# Mutating a minibinder against an Apea-like HEPN domain protein

The starting design was a 63-residue minibinder that laid its first and third helices against a mostly helical site on its target, an Apea-like HEPN domain-containing protein from *Pseudoalteromonas caenipelagi*. All structures and binding outcomes here were computed, not measured.

Target: MTTFKMFLCFVFAIEAICSVSDKRIVEGLANFVSTIDMPSPAAKQMKSIYKIRSKIVHHGQTFVARNDIKLAQMLSQSAIYKAMHIYDKLVQKSGSLKRKDWSDAVQTGVT

Starting design: MKILEEAKKAYELVKSSKNKEEKEKIFDDYKELVKEELEKNDDVVVRIFVAVFAIMAGLVLSS

Structure prediction before any mutation:
């Protein structure tokens, strides 16, 4: 089984949550993951992971190191739990969810 | 709230499953939930369901 497909799945999950344009996707993803309460430099790690994603997508790279796959998996799991938490807090606060409130909360980690 | 609990339950079941065939069954059942959510207008819920779908796909591939 090719390792790059697993890696891309994990990165795609983070992208699905973040609602950022292609112009600023690396910065937006780094900002979002920095709001996750994780040890050490999540933002720097996300930027590194996105460079690997770019090599796979644009340059045909098929190898991804095991530690990078594990990191992408860990970041994506933390991202979905953080997203669920943000959603619950915003709906609890106002009874419904507006898209701007979601985008702001995801970008800042503040509900 | 009930909707996000279903996504979380599906993810935890795939994560705890010991073999690929079980993961694939759970993933296939979850695909139907995602299709239902895509027909609704709640963009954020759809995004969360799609993100969980992507992680589960990755876990199935790693089995």
């Amino acid at each position: 089984m090719t390792t790059f497909k697993m890696f891309l799945c994990f990165v795609f999950a983070i992208e699905a949550i973040c609602s950022v344009s292609d112009k600023r996707i690396v910065e937006g993803l780094a900002n979002f993951v920095s709001t996750i309460d994780m040890p050490s430099p999540a933002a720097k790690q996300m930027k590194s992971i996105y460079k690997i994603r770019s090599k796979i997508v644009h340059h045909g790279q098929t190898f991804v190191a095991r530690n990078d796959i594990k990191l992408a998996q860990m970041l994506s799991q933390s991202a979905i739990y953080k997203a669920m938490h943000i959603y619950d807090k915003l709906v609890q606060k106002s009874g419904s969810l507006k898209r701007k409130d979601w985008s702001d909360a995801v970008q800042t980690g503040v509900t | 709230m009930k909707i996000l609990e279903e996504a979380k339950k599906a993810y935890e079941l795939v994560k705890s499953s010991k073999n690929k065939e079980e993961k694939e069954k759970i993933f296939d059942d979850y695909k139907e939930l995602v299709k239902e959510e895509l027909e609704k207008n709640d963009d954020v819920v759809v995004r969360i369901f799609v993100a969980v779908f992507a992680i589960m796909a990755g876990l199935v591939l790693s089995s």

Binder helix 3 ran along a largely hydrophobic stretch of the target, from Trp102 and Tyr87 past Ala13 to Phe10 and Met6. Helix 1 faced the target's Gln77, Tyr81, Met84 and Tyr87. Each round mutated the best design so far, called the parent, and was judged against it.

## Round 1: Ala57Gln

Predicted binding with Ala57Gln held. On helix 3, the alanine had only grazed target Cys9, while the longer glutamine rested against it. The added contact brought no clear benefit, so the parent stayed.

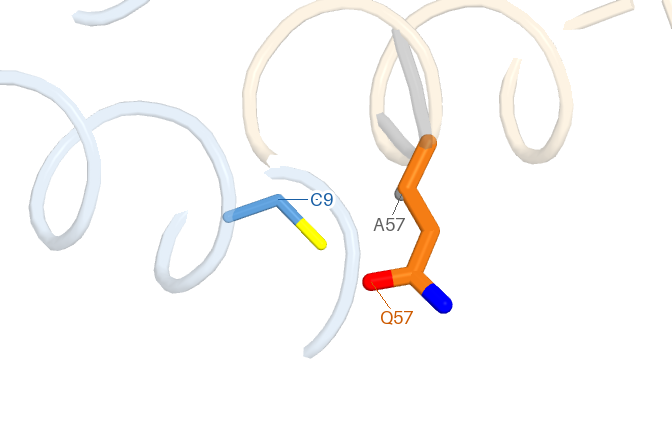
Ala57Gln beside target Cys9, with the old side chain in gray, the new one in orange and target residues in blue. Each close-up shows one of several predicted models, with close polar atoms joined by dashes; some don't hold up in repeat predictions, and the text doesn't count them.

## Round 2: Ala51His

The effect of Ala51His on modelled binding was strongly detrimental. The alanine had nestled against target Ala13 and Ile17, and the mutant could not be placed reliably. An imidazole ring was probably too bulky and polar for a spot that suited a methyl group.

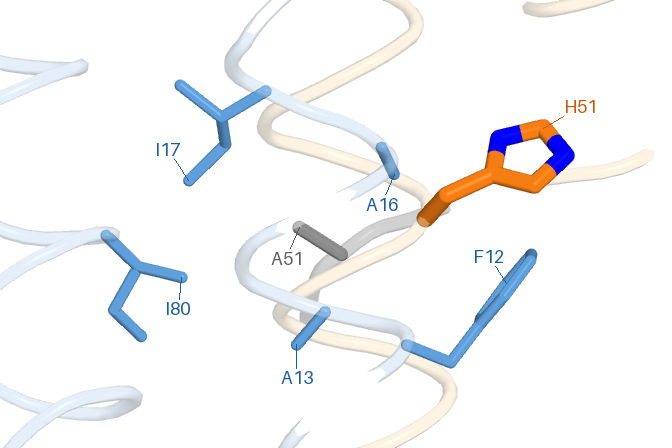
Ala51His laid onto the parent's pose, with target Phe12, Ala13, Ala16, Ile17 and Ile80.

## Round 3: Ile55Leu

With Ile55Leu, the binder was predicted to hold the target about as firmly. Leucine kept the contacts with target Phe10 and Ile80 but traded Ala13 and Ser76 for Gln77. The two equally sized hydrophobic residues seemed interchangeable here, and isoleucine stayed.

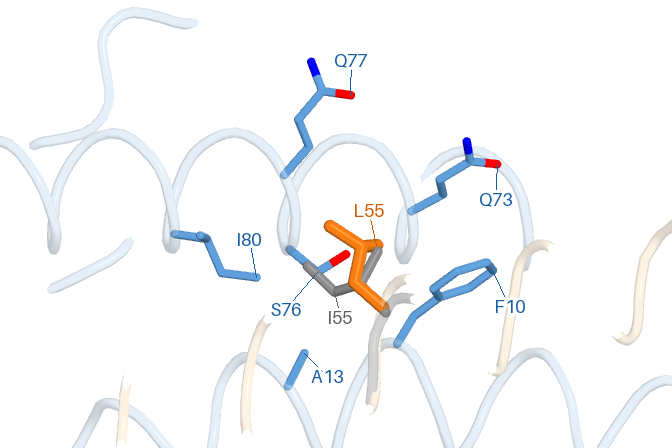
Ile55Leu among target Phe10, Ala13, Ser76, Gln77 and Ile80.

## Round 4: Leu4Ala

Judged against the parent, Leu4Ala reduced predicted binding. This helix 1 leucine had leaned on target Tyr87, whereas alanine only brushed Met84 and Asp88. Losing hydrophobic contact with the aromatic ring was the likely cost.

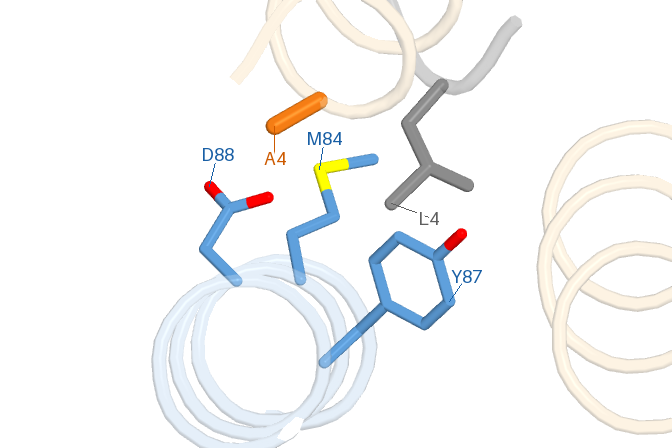
Leu4Ala near target Met84, Tyr87 and Asp88.

## Round 5: Ile48Arg

When Ile48Arg went into the binder, computed affinity fell sharply. Isoleucine had sat among target Ala83, Met84, Tyr87 and Trp102, and with arginine no dependable binding arrangement emerged. Burying a long, charged side chain in that nonpolar cluster was presumably too costly.

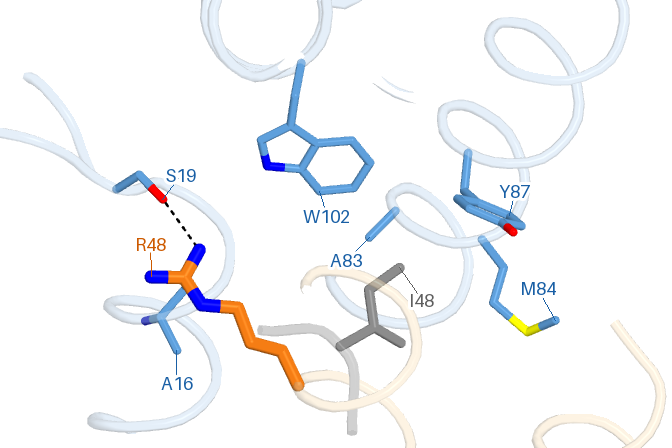
Ile48Arg with target Ala83, Met84, Tyr87 and Trp102.

## Round 6: Glu12Lys

Predicted binding with Glu12Lys worsened greatly. The helix 1 glutamate had hydrogen-bonded to target Tyr81, and the mutant's position on the target was uncertain. A carboxylate can accept a hydrogen bond from a tyrosine hydroxyl and a charged lysine cannot, which may explain part of the loss.

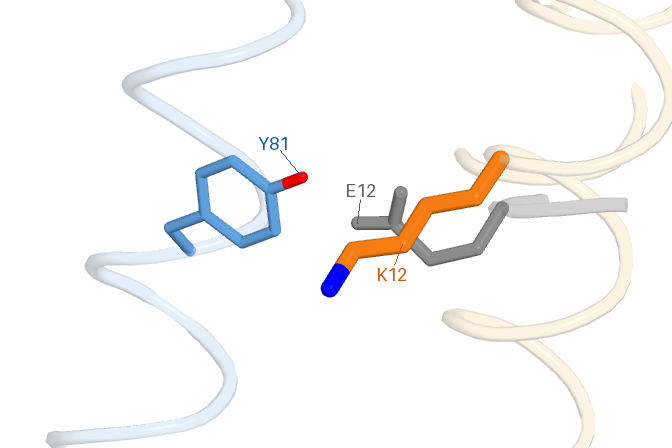
Glu12Lys next to target Tyr81.

## Round 7: Lys8Arg

The effect of Lys8Arg on modelled binding was favorable, and the mutant replaced the starting design as parent. Lysine had lain against target Tyr81 and Met84, while arginine, also positively charged, kept only Met84. These contacts did not explain the gain.

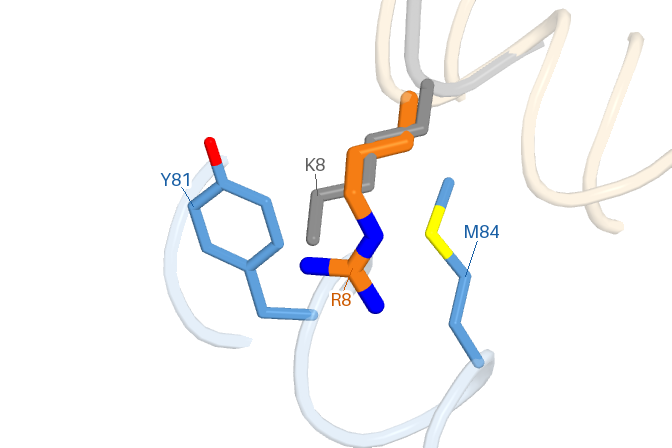
Lys8Arg alongside target Tyr81 and Met84.

## Round 8: Lys15Ile

With Lys15Ile, the binder was predicted to hold the target more firmly, and the mutation was carried forward. Lysine's hydrogen bond to target Gln77 gave way to a faint touch. Over on helix 3, binder Arg47 gained packing with target Ala16, and binder Ile55 with target Gln77, so the benefit may have been indirect.

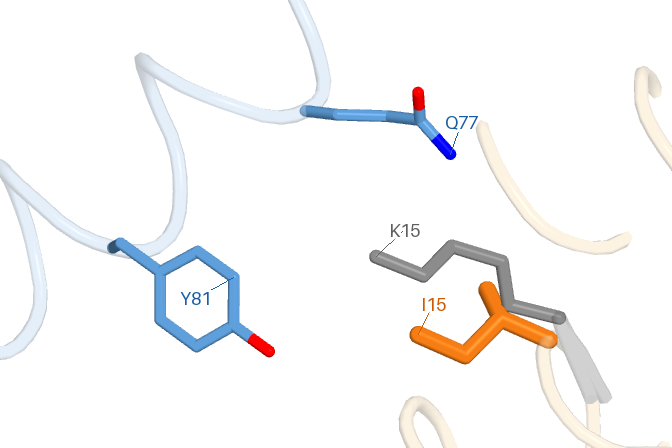
Lys15Ile near target Gln77 and Tyr81.

## Round 9: Ala7Val

Compared with the new parent, Ala7Val reduced computed binding. Valine pressed on target Met84, which alanine had scarcely reached, but binder Tyr11 lost its contact with target Ile80. The branched side chain may have nudged helix 1 out of place.

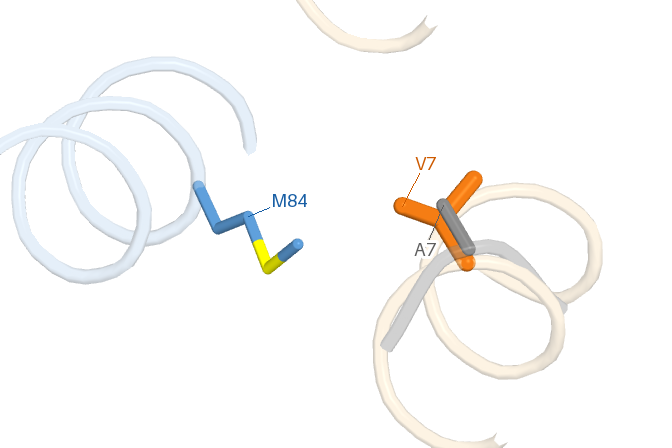
Ala7Val beside target Met84.

## Round 10: Tyr11Asn

Putting Tyr11Asn into the binder lowered predicted affinity. Tyrosine had covered target Gln77, Ile80 and Tyr81 and hydrogen-bonded to Gln77. Asparagine hydrogen-bonded to both Gln77 and Tyr81 but packed only against Ile80. The extra polar contact apparently could not replace the ring's broad surface.

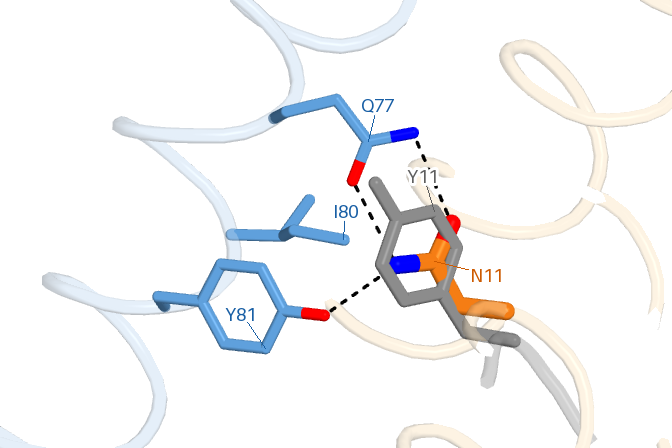
Tyr11Asn with target Gln77, Ile80 and Tyr81.

## Round 11: Tyr11Phe + Ala57Gly + Gly58Asn

Modelled binding with Tyr11Phe + Ala57Gly + Gly58Asn worsened greatly, leaving no trustworthy picture of the complex. Phenylalanine lacked the hydroxyl for bonding to target Gln77, glycine could have loosened helix 3, and asparagine may have crowded target Met6, Cys9 and Phe10, which binder Gly58 had skimmed. No single mutation could be blamed.

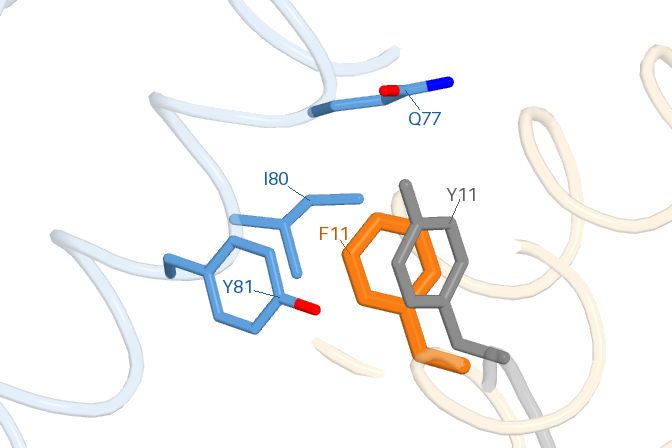
Tyr11Phe with target Gln77, Ile80 and Tyr81.

## Round 12: Ala7Gly + Ala54Leu + Leu59Phe

The effect of Ala7Gly + Ala54Leu + Leu59Phe on predicted binding was severely detrimental. Position 54 still met target Phe12 and Ala13, and position 59 kept Phe10 while adding Gln73. However, position 7 lost its light touch on target Met84, and binder Leu4, Tyr11 and Val44 each lost some packing. A more flexible helix 1 or a bulkier helix 3 could have been responsible.

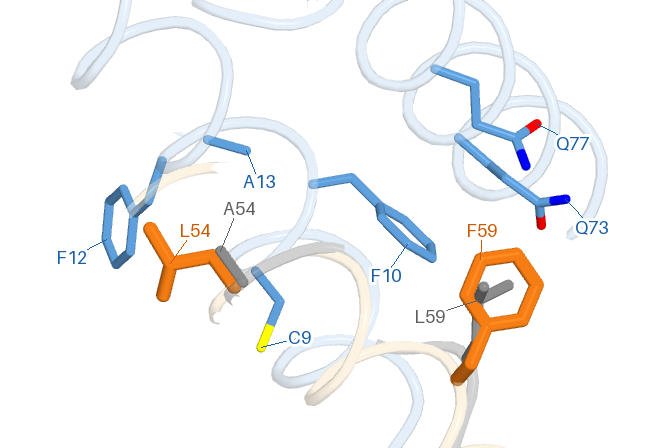
Ala54Leu and Leu59Phe facing target Phe10, Phe12, Ala13 and Gln73.

## Round 13: Val44Ile + Ile55Ala + Ser62Met

With Val44Ile + Ile55Ala + Ser62Met, the binder held the target more firmly in the prediction and became the parent. Position 44 kept target Leu97 and Trp102 but lost Tyr87, and position 55 retained only glancing contacts. At position 62, serine had met just target Met6, while methionine also reached Phe10, Ile69 and Gln73.

Among other shifts, binder Ala51 gained target Ile80 and binder Leu59 gained target Gln73, while binder Tyr11 lost its hydrogen bond. A smaller residue at 55 may have let helix 3 resettle as methionine extended the hydrophobic interface, but none of the three was tested alone.

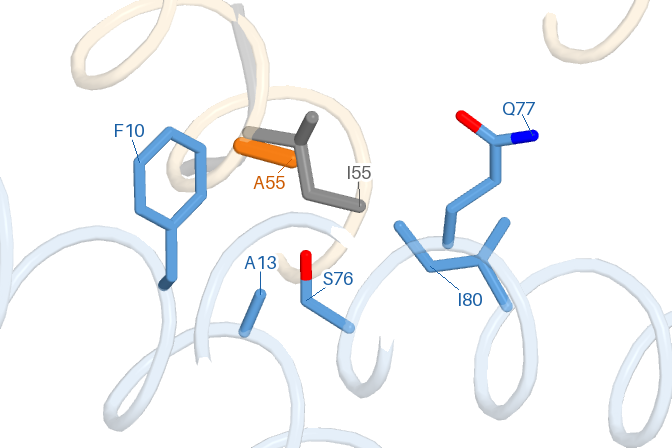
Ile55Ala among target Phe10, Ala13, Ser76, Gln77 and Ile80.

## Round 14: Ala54Asn

Judged against this parent, the effect of Ala54Asn on computed binding was neutral. Asparagine sat against target Phe12 and Ala13 as alanine had, suggesting room for a modestly larger, polar residue. The parent kept its alanine.

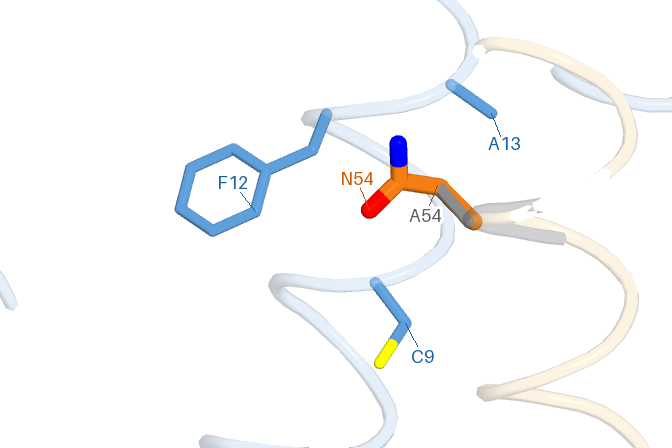
Ala54Asn near target Cys9, Phe12 and Ala13.

## Round 15: Ala7Gln + Tyr11Ile + Ala57Gly

When Ala7Gln + Tyr11Ile + Ala57Gly went in, predicted affinity fell steeply. Position 57 still grazed target Cys9, but neither 7 nor 11 touched the target consistently. Losing the ring that covered target Gln77, Ile80 and Tyr81 was a plausible cause, in line with round 10, though the other mutations may have contributed.

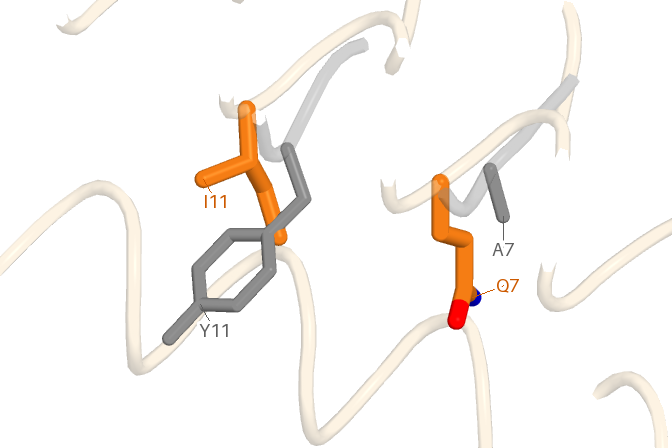
Tyr11Ile and Ala7Gln, with the parent laid onto the new pose and no target residue close enough to draw.

## Round 16: Glu12Asp + Asn19Thr + Asp43Glu

Predicted binding with Glu12Asp + Asn19Thr + Asp43Glu held, and the parent stayed. Position 12 kept its hydrogen bond to target Tyr81, and position 43 its salt bridge with target Arg99. Loop position 19 made no lasting target contact before or after. Both acidic swaps preserved a carboxylate, which seemed to matter more than length.

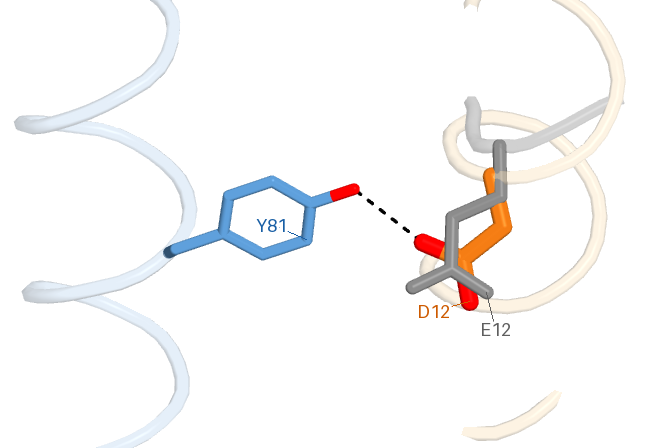
Glu12Asp next to target Tyr81.

## Round 17: Asp43Glu

The effect of Asp43Glu alone on modelled binding was neutral, and it was not kept. The salt bridge with target Arg99 persisted, probably because the flexible side chains could absorb an extra methylene group.

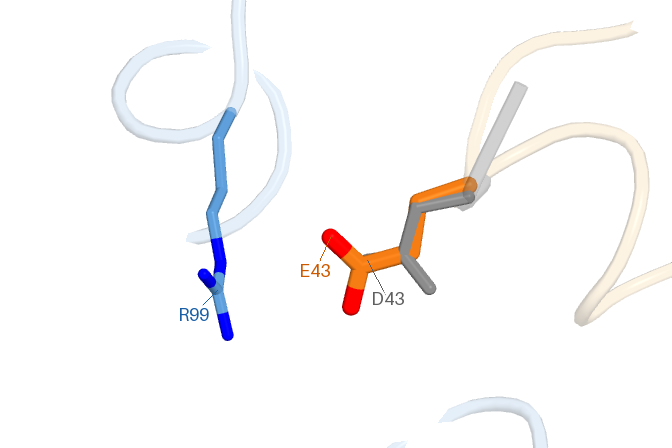
Asp43Glu beside target Arg99.

## The final design

The best design came from round 13 and carried Lys8Arg + Lys15Ile + Val44Ile + Ile55Ala + Ser62Met.

Final design: MKILEEARKAYELVISSKNKEEKEKIFDDYKELVKEELEKNDDIVVRIFVAVFAAMAGLVLMS

Its predicted binding was far better than the starting design's, and its interface was modelled with confidence. In this final model, binder Arg8 also formed a salt bridge with target Asp88, and binder Ile15 rested on target Gln77. These may help explain rounds 7 and 8, although neither was established then.

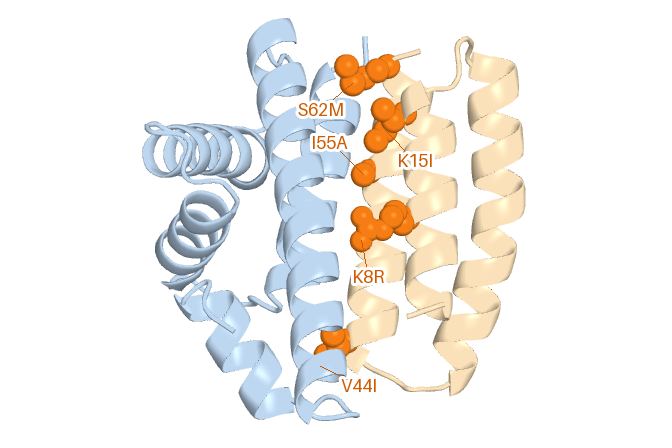
The final complex, with the target in pale blue, the binder in pale orange and side chains that differ from the start as orange spheres.

## What this target wants from a binder

On helix 3, the predictions favor a hydrophobic face, with isoleucine at 48 against target Met84 and Tyr87, and a small residue at 51 against target Ala13 and Ile17. Binder Ile44, Ala55 and Met62 are favored as a set. Either acidic residue at 43 can pair with target Arg99.

On helix 1, they favor leucine at 4, alanine at 7, arginine at 8, tyrosine at 11 and isoleucine at 15, with a carboxylate at 12 for target Tyr81.

They argue against bulk at 51, a positive charge at 48 or 12, valine at 7, and smaller side chains at 4 or 11. New helical glycines deserve caution too, though they appeared only in combinations. An added contact alone, as at 7 or 57, was no guarantee of stronger predicted binding.